# Side-chain swaps in a minibinder against a HigA antidote protein

The target was a bacterial addiction module antidote protein of the HigA family, or possibly one domain of it.

Target sequence: MKESQSITSGEILLEKFMKPHGLSQYALAKELAVSPMRISEIVRGKRAITADTALRLGIYFGTGPDYWLRIQSECDLRKARLQAGKKIAHKVKPRVVAA

Starting binder sequence: SKAKVREGVRIIEDTKNEQISTLRDAFKEAGAPGLLDPYVKQLNEAFAQFKKDVAYMVRTAKPQDAKAEMNAIADKAINALKDVVLAARDRLS

The two are predicted to dock like this:
């Protein structure tokens, strides 16, 4: 198990969608009509799943695009908390709301 | 099929050339254009190896195995290209 613990959206794509269906990076890139390097960068955690990629994945896997954007947002938030969460919480106070 | 093999070779070659162009821009921006050449050589070598692997597969693969073998060969090449790109970017950091 990785001790750094920031599971990427690309790891989810690879482990939960590509491997179970026997899909290579090359084959998926062809099906999505994108560069193989985009797929390689995503699965290696070097590129985020953007709206464009989410639309393509959503059509191909039948999930819709929101599934991929939610996963990416969750990964991004987790990473931001690990990198700067305490610093942000120290600097930013909740807005006080009158009852 | 011969058309699918040619398509695959074109796709991997285009990928390699795009990465060379991207790295050239990055090395120029970093003020180190003279450091690029070894990485271009490695990218071209990875593509040359890909072509050798495809030629061997075309000669030897059973028809029912050809698609899977092409996919594996292409993934190996894509990974090799990405490894060189990562090494090149590490050189700039």
């Amino acid at each position: 198990m990785k001790e750094s613990q920031s599971i990427t959206s690309g790891e989810i794509l690879l482990e939960k969608f590509m491997k179970p269906h026997g899909l290579s990076q090359y084959a998926l890139a062809k099906e999505l009509a994108v560069s193989p390097m985009r797929i390689s960068e995503i699965v290696r955690g070097k590129r985020a799943i953007t709206a464009d990629t989410a639309l393509r994945l959503g059509i191909y896997f039948g999930t819709g695009p929101d599934y991929w954007l939610r996963i990416q947002s969750e990964c991004d938030l987790r990473k931001a908390r690990l990198q700067a969460g305490k610093k942000i919480a120290h600097k930013v106070k909740p807005r006080v709301v009158a009852a | 099929s011969k058309a699918k093999v040619r398509e695959g070779v074109r796709i991997i070659e285009d990928t390699k050339n795009e990465q060379i162009s991207t790295l050239r821009d990055a090395f120029k921006e970093a003020g180190a254009p003279g450091l690029l050449d070894p990485y271009v050589k490695q990218l071209n070598e990875a593509f040359a190896q890909f072509k050798k692997d495809v030629a061997y597969m075309v000669r030897t693969a059973k028809p029912q195995d050809a698609k899977a073998e092409m996919n594996a060969i292409a993934d190996k090449a894509i990974n090799a290209l990405k490894d060189v790109v990562l090494a090149a970017r590490d050189r700039l950091s």

All structures and binding effects described here were computed, and none was measured.

## Helix 3 opposite the target's Met37 and Arg44

The first mutant changed leucine 81 to isoleucine in helix 3 of the binder, and it ranked about level with the starting design. Leu81 had only grazed the target's Met37, whereas Ile81 rested against it. The two side chains are hydrophobic isomers, and either is a reasonable neighbor for methionine. Moving the branch point closer to the backbone evidently altered the fit too little to matter. The starting design remained the template, the best design so far and the one on which the next swap was made.

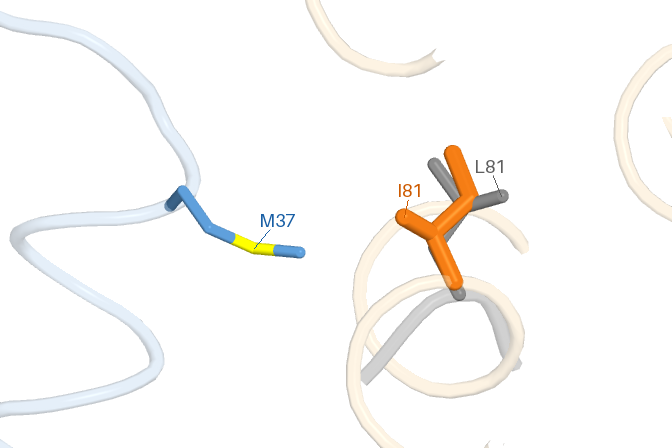
Leucine 81 to isoleucine beside the target's Met37, with the old side chain in gray, the new one in orange and the target in blue. In every panel, a dashed line is a polar contact in that particular model; the description keeps to bonds found in a majority of the models.

Swapping the neighboring lysine 82 to tryptophan left predicted affinity essentially unchanged. Lys82 had lain against the target's Met37, Glu41 and Arg44 and formed a salt bridge with Glu41. Trp82 kept those neighbors and also reached the target's Lys46, but its uncharged ring could not make the salt bridge. The broader packing may have offset that loss, or the bridge may have been worth little to begin with. The template kept its lysine.

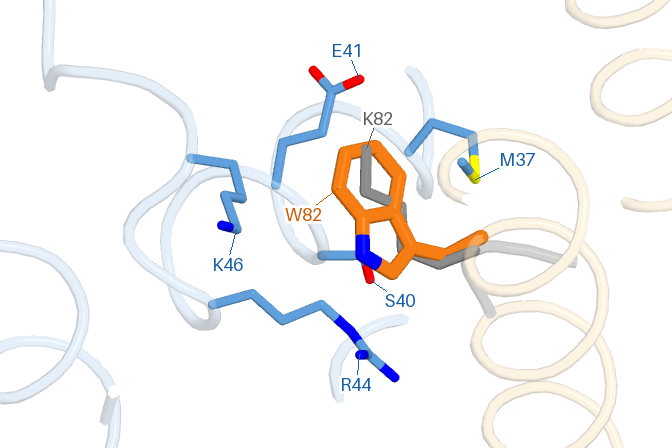
Lysine 82 to tryptophan, shown with the target's Met37, Ser40, Glu41, Arg44 and Lys46.

With leucine 86 changed to glutamate, one turn farther along helix 3, the binder was predicted to bind better. Leu86 had made only glancing contact with the target's Arg44, and its hydrocarbon side chain had nothing to offer a positive charge. Glu86 formed a salt bridge with that arginine, which was already paired with the binder's Asp83. A guanidinium group can donate hydrogen bonds in several directions, so a second carboxylate probably satisfied it more fully. This mutant became the template.

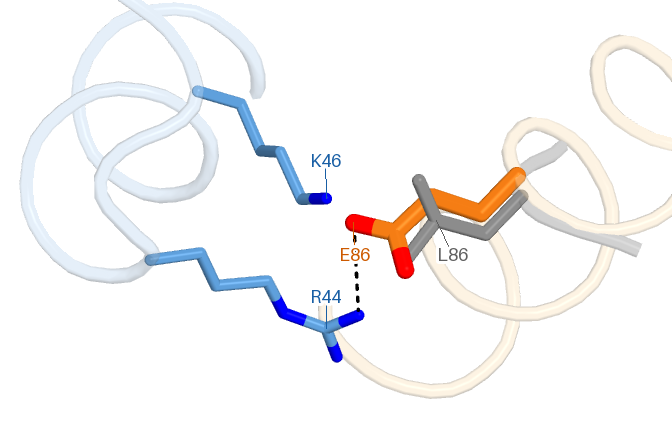
Leucine 86 to glutamate, shown with the target's Arg44 and Lys46.

## The patch around the target's Tyr26

The next swap, methionine 70 to phenylalanine, made no appreciable difference to the ranking. Met70, earlier in helix 3, had scarcely reached the target's Tyr26, and Phe70 packed against it. Aromatic rings often associate favorably, but the closer contact brought no evident benefit here, perhaps because the binder's Ile11, Ala74 and Ile78 already lay against that tyrosine. Met70 was retained.

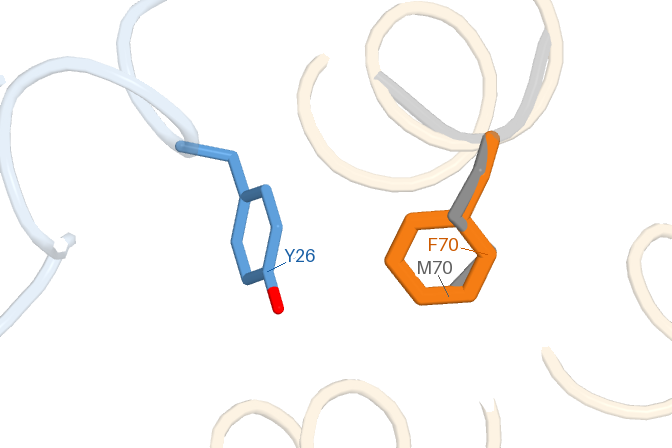
Methionine 70 to phenylalanine beside the target's Tyr26.

When aspartate 75 was changed to glutamate, predicted affinity fell sharply. In the template, Asp75 of helix 3 sat against the target's Ser24 and Gln25 and hydrogen-bonded to the backbone of Gln25 and Tyr26. Those residues begin a target helix, where exposed backbone amides make good partners for a carboxylate. The mutant could not be placed reliably on the target, so its contacts were unknown. Since the charge was the same, the extra methylene was the likely difficulty at a site that suited the shorter reach of aspartate. The swap was discarded.

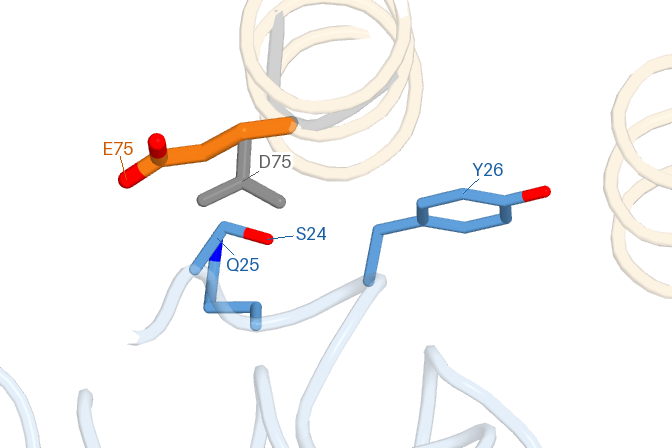
Aspartate 75 to glutamate, with the mutant superimposed on the earlier design's pose near the target's Ser24, Gln25 and Tyr26.

The mutant carrying alanine 74 to arginine ranked far lower than the template. The methyl group of Ala74, also in helix 3, had rested against the target's Tyr26. With arginine there, the prediction gave no trustworthy arrangement of the complex. A long, charged side chain plausibly could not be accommodated where a small nonpolar one had sufficed, although no specific clash could be established. The template was unchanged.

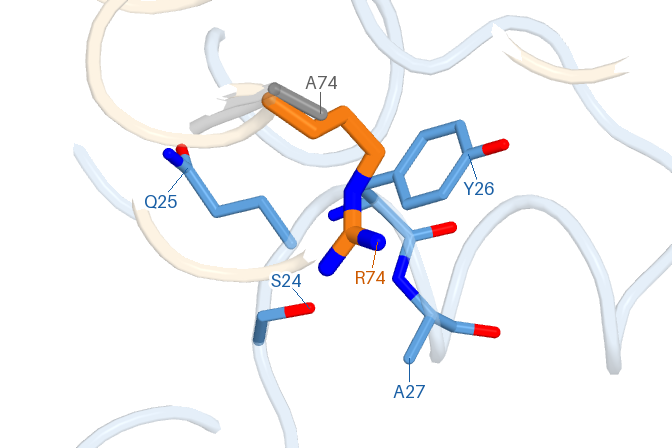
Alanine 74 to arginine, with the mutant overlaid on the earlier design's pose near the target's Ser24, Gln25, Tyr26 and Ala27.

A different swap at the same position, alanine 74 to serine, was predicted to bind worse, though the drop was smaller than with arginine. Ser74 still lay against the target's Tyr26, so the contacts alone did not explain the result. Serine adds a hydroxyl that is costly to shield from water without a partner, and it favors helices less than alanine does. Taken together, the two mutants suggested that position 74 preferred a residue that was both small and nonpolar. Alanine stayed.

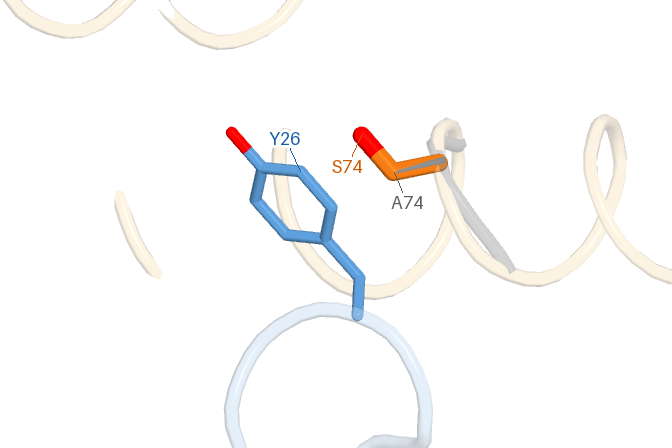
Alanine 74 to serine beside the target's Tyr26.

## The binder residues facing the target's Arg44

Changing glutamate 86 to phenylalanine lowered predicted affinity by a wide margin. The salt bridge to the target's Arg44 disappeared, and Phe86 leaned on the target's Lys46 instead. The effects also spread along helix 3. The binder's Asn79 lost a backbone hydrogen bond with Arg44 that had been present in the template. The binder's Lys82 lost its salt bridge with the target's Glu41, came against the target's Ser40 and sat close to the like charge of Arg44. Glu86 therefore seemed to help organize the surrounding polar contacts, a role the aromatic ring could not fill, and it was kept.

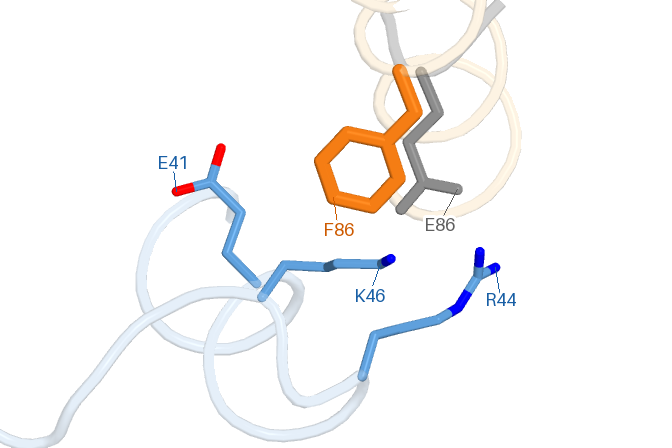
Glutamate 86 to phenylalanine, shown with the target's Glu41, Arg44 and Lys46.

The swap of aspartate 83 to glutamate gave a mutant that ranked lower. Asp83 had formed a salt bridge with the target's Arg44, but Glu83 held no lasting contact with the target, and the backbone hydrogen bond between the binder's Asn79 and Arg44 was lost as well. Negative charge alone was evidently insufficient. The longer side chain probably carried its carboxylate away from the position in which it could meet the arginine. The template retained Asp83.

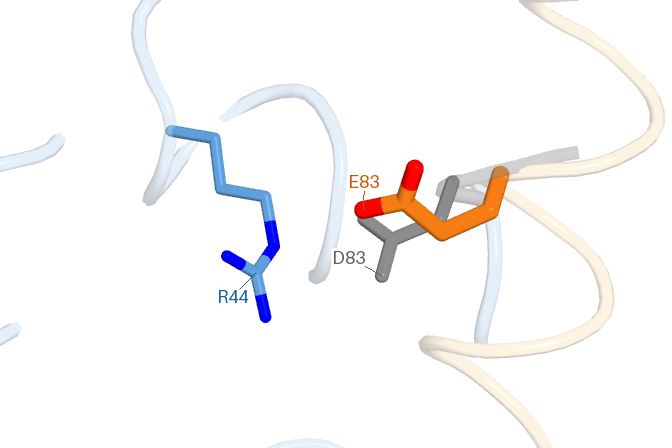
Aspartate 83 to glutamate beside the target's Arg44.

With glutamate 86 changed to arginine, the binder was predicted to bind far worse. Where Glu86 had paired with the target's Arg44, Arg86 found no stable partner. As in the phenylalanine mutant, the binder's Asn79 lost its backbone hydrogen bond with Arg44, and the binder's Lys82 lost its salt bridge with the target's Glu41. Repulsion from the target's Arg44 and Lys46 may have contributed, but the losses shared with an uncharged replacement pointed to the missing carboxylate as the common cause. This swap was also set aside.

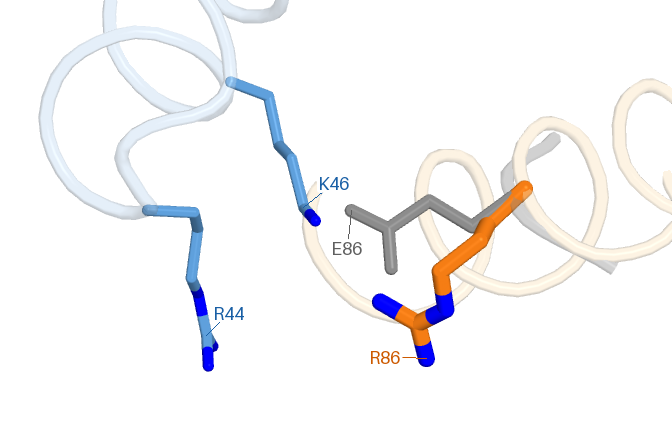
Glutamate 86 to arginine, shown with the target's Arg44 and Lys46.

## The margins of helix 1

Near the start of helix 1, swapping lysine 4 to glycine had no clear effect on predicted affinity. Lys4 had been close to the target's Lys30, a pairing of like charges. Gly4 removed that pairing and made only marginal contact with the target's Tyr26. Flexible lysines at a solvent-exposed edge can often avoid each other, so there may have been little repulsion to relieve. Lys4 remained in the template.

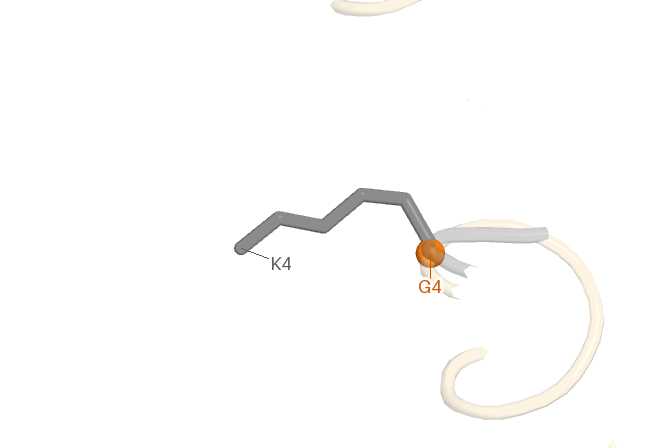
Lysine 4 to glycine, with no target residue close enough to be drawn.

The mutant with glutamate 18 changed to glutamine ranked about the same as the template. Glu18, farther along helix 1, had just brushed Ser35 in a loop of the target, and Gln18 made no consistent contact. The swap removed a charge while preserving size and polarity, and the result suggested that neither the charge nor the slight contact contributed much. It was not carried forward.

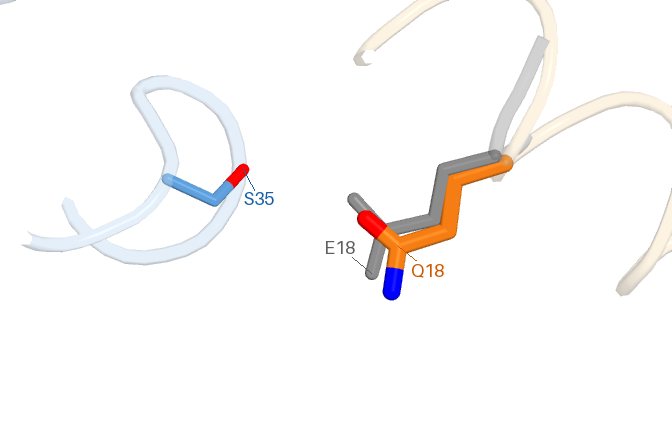
Glutamate 18 to glutamine near the target's Ser35.

## Across the binding face of helices 3 and 1

Predicted affinity rose when lysine 82 was changed to methionine in helix 3. Like Lys82, Met82 packed against the target's Met37, Glu41 and Arg44, though it gave up the salt bridge with Glu41. Methionine resembles lysine in its slender, flexible shape but carries no charge, so it probably preserved the useful packing without placing a positive group near Arg44. Tryptophan had also removed the charge, without a gain, which hinted that shape mattered too. That comparison was imperfect, however, because tryptophan had been tried before Glu86 was present. The mutant with both Met82 and Glu86 became the template.

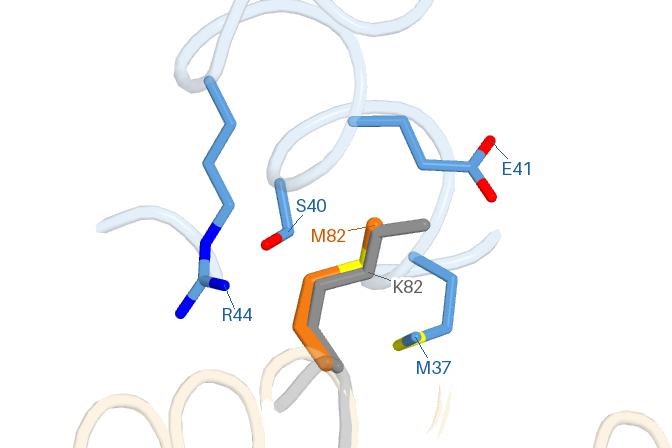
Lysine 82 to methionine, shown with the target's Met37, Ser40, Glu41 and Arg44.

On this template, aspartate 75 to glutamate was tried again and was predicted to bind worse, although less severely than before. This time the complex could be modelled. Glu75 kept the packing of Asp75 against the target's Ser24 and Gln25 and its hydrogen bonds to the backbone of Gln25 and Tyr26, and it added a further hydrogen bond to Gln25. These contacts did not account for the decline. The longer side chain may have needed a strained conformation, or given up more freedom of movement, to reach the same amides. Asp75 was kept.

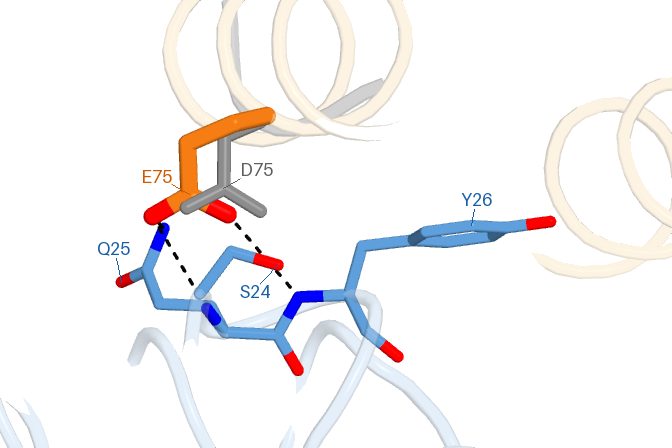
Aspartate 75 to glutamate, shown with the target's Ser24, Gln25 and Tyr26.

The swap of glutamate 86 to histidine ranked lower than the template. His86 settled against the target's Lys46, and the salt bridge that Glu86 had made with the target's Arg44 was gone. Histidine is polar and can form hydrogen bonds, but it is mostly neutral at physiological pH. Polarity without negative charge was apparently a poor substitute beside these basic residues, and the glutamate stayed.

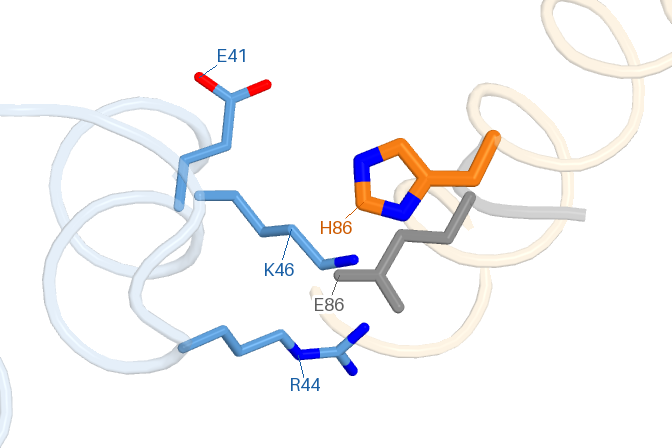
Glutamate 86 to histidine, shown with the target's Glu41, Arg44 and Lys46.

In helix 1, changing arginine 6 to glutamate left the ranking practically where it was. Neither Arg6 nor Glu6 engaged the target in a sustained way. In contrast to the charge reversal at position 86, this one involved no partner across the interface, which probably explained why it was tolerated. The template kept Arg6.

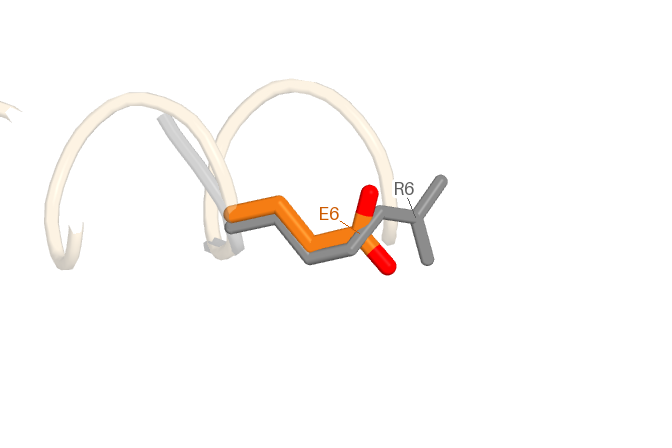
Arginine 6 to glutamate, with no target residue near enough to appear.

Methionine 70 to phenylalanine, repeated now that Met82 was in place, was predicted to bind about as well as the template. Once more, the light touch of Met70 on the target's Tyr26 gave way to fuller packing by Phe70. The agreement between the two templates strengthened the inference that extra contact from this position added little, and methionine was again retained.

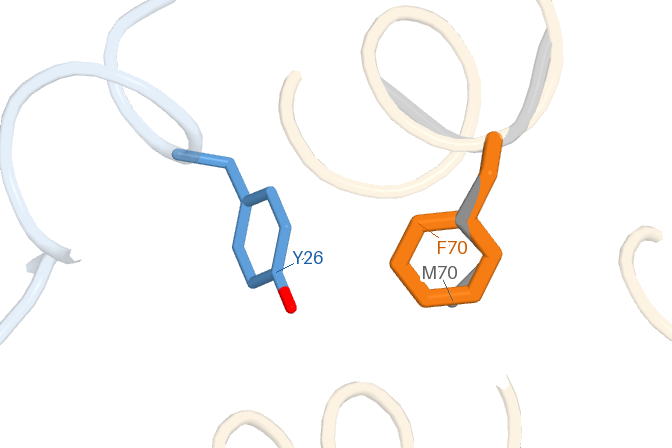
Methionine 70 to phenylalanine, shown with the target's Tyr26.

When glutamate 86 to phenylalanine was repeated on the same template, predicted affinity fell, though not as steeply as the first time. Phe86 again traded the salt bridge with the target's Arg44 for packing against the target's Lys46, but the wider disturbance did not recur. With methionine at position 82, there was no lysine to lose its partner and end up beside Arg44, which may have softened the penalty. Glu86 remained.

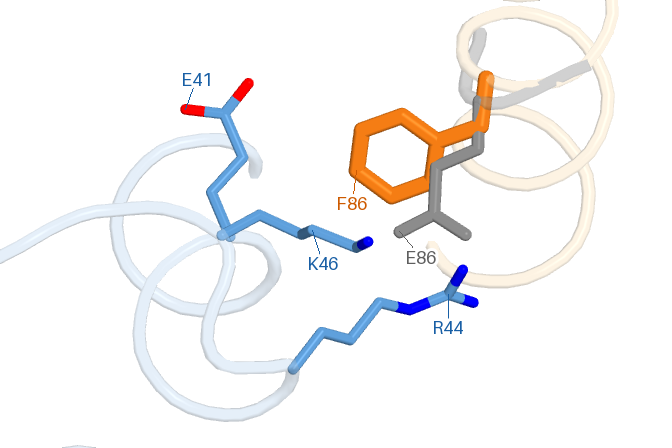
Glutamate 86 to phenylalanine near the target's Glu41, Arg44 and Lys46.

Swapping phenylalanine 27 to histidine in helix 1 produced no notable shift in rank. Neither ring made a persistent contact with the target, so the more polar side chain had no direct interaction to gain or lose. Any effect on the stability of the binder's own fold could not be judged from this result. The swap was not adopted.

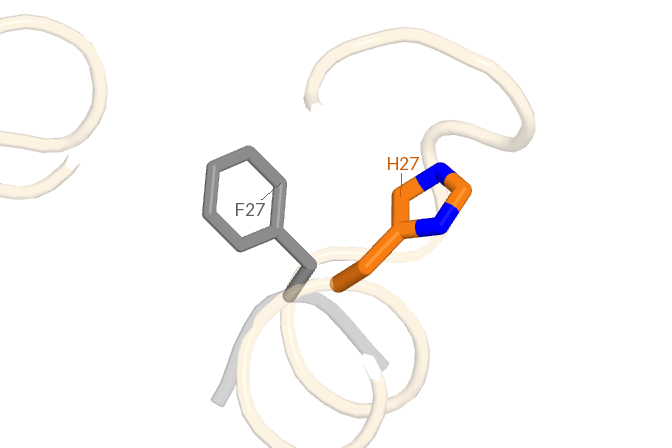
Phenylalanine 27 to histidine, with no target residue close enough to be shown.

## The resulting design and the preferences of the target

The best design overall carried two swaps, leucine 86 to glutamate and lysine 82 to methionine. It ranked far higher than the starting design, and its interface was predicted with confidence.

Final binder sequence: SKAKVREGVRIIEDTKNEQISTLRDAFKEAGAPGLLDPYVKQLNEAFAQFKKDVAYMVRTAKPQDAKAEMNAIADKAINALMDVVEAARDRLS

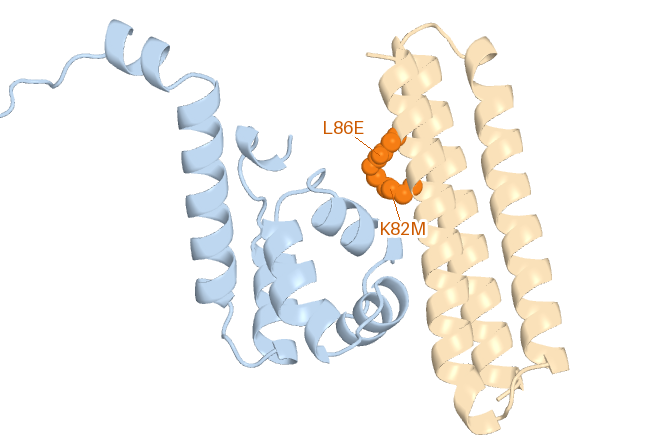
The whole final complex, with the target in pale blue, the binder in pale orange and the side chains that differ from the start as orange spheres.

In the final model, helix 3 of the binder carried most of the interface. Its Ala74 and Ile78 met the target's Tyr26, with Ile78 also against Pro36, while its Leu81 and Met82 lay on the target's Met37. The binder's Asn79 hydrogen-bonded with the target's Gln25 and Arg44, and its Arg89 formed a salt bridge with the target's Glu41. From helix 1, Glu7 paired with the target's Lys30, Ile11 packed against the target's Tyr26, Lys30 and Pro36, and Thr15 and Gln19 touched the target's Met37. Binder positions 7, 11, 15, 19, 78, 79 and 89 were never varied, so their importance rested on the modelled contacts alone.

The predictions favored a binder that faced the target's Arg44 with acidic side chains of suitable length, aspartate at position 83 and glutamate at 86. They also favored a slender, uncharged methionine at 82, a short aspartate at 75 to meet the backbone of the target's Gln25 and Tyr26, and a small, nonpolar alanine at 74. Added packing from positions 70 and 81, and the swaps tried at 4, 6, 18 and 27, offered no predicted advantage. The changes to avoid, by the same predictions, were lengthening either aspartate, placing a polar or bulky charged residue at 74, and giving up the negative charge at 86.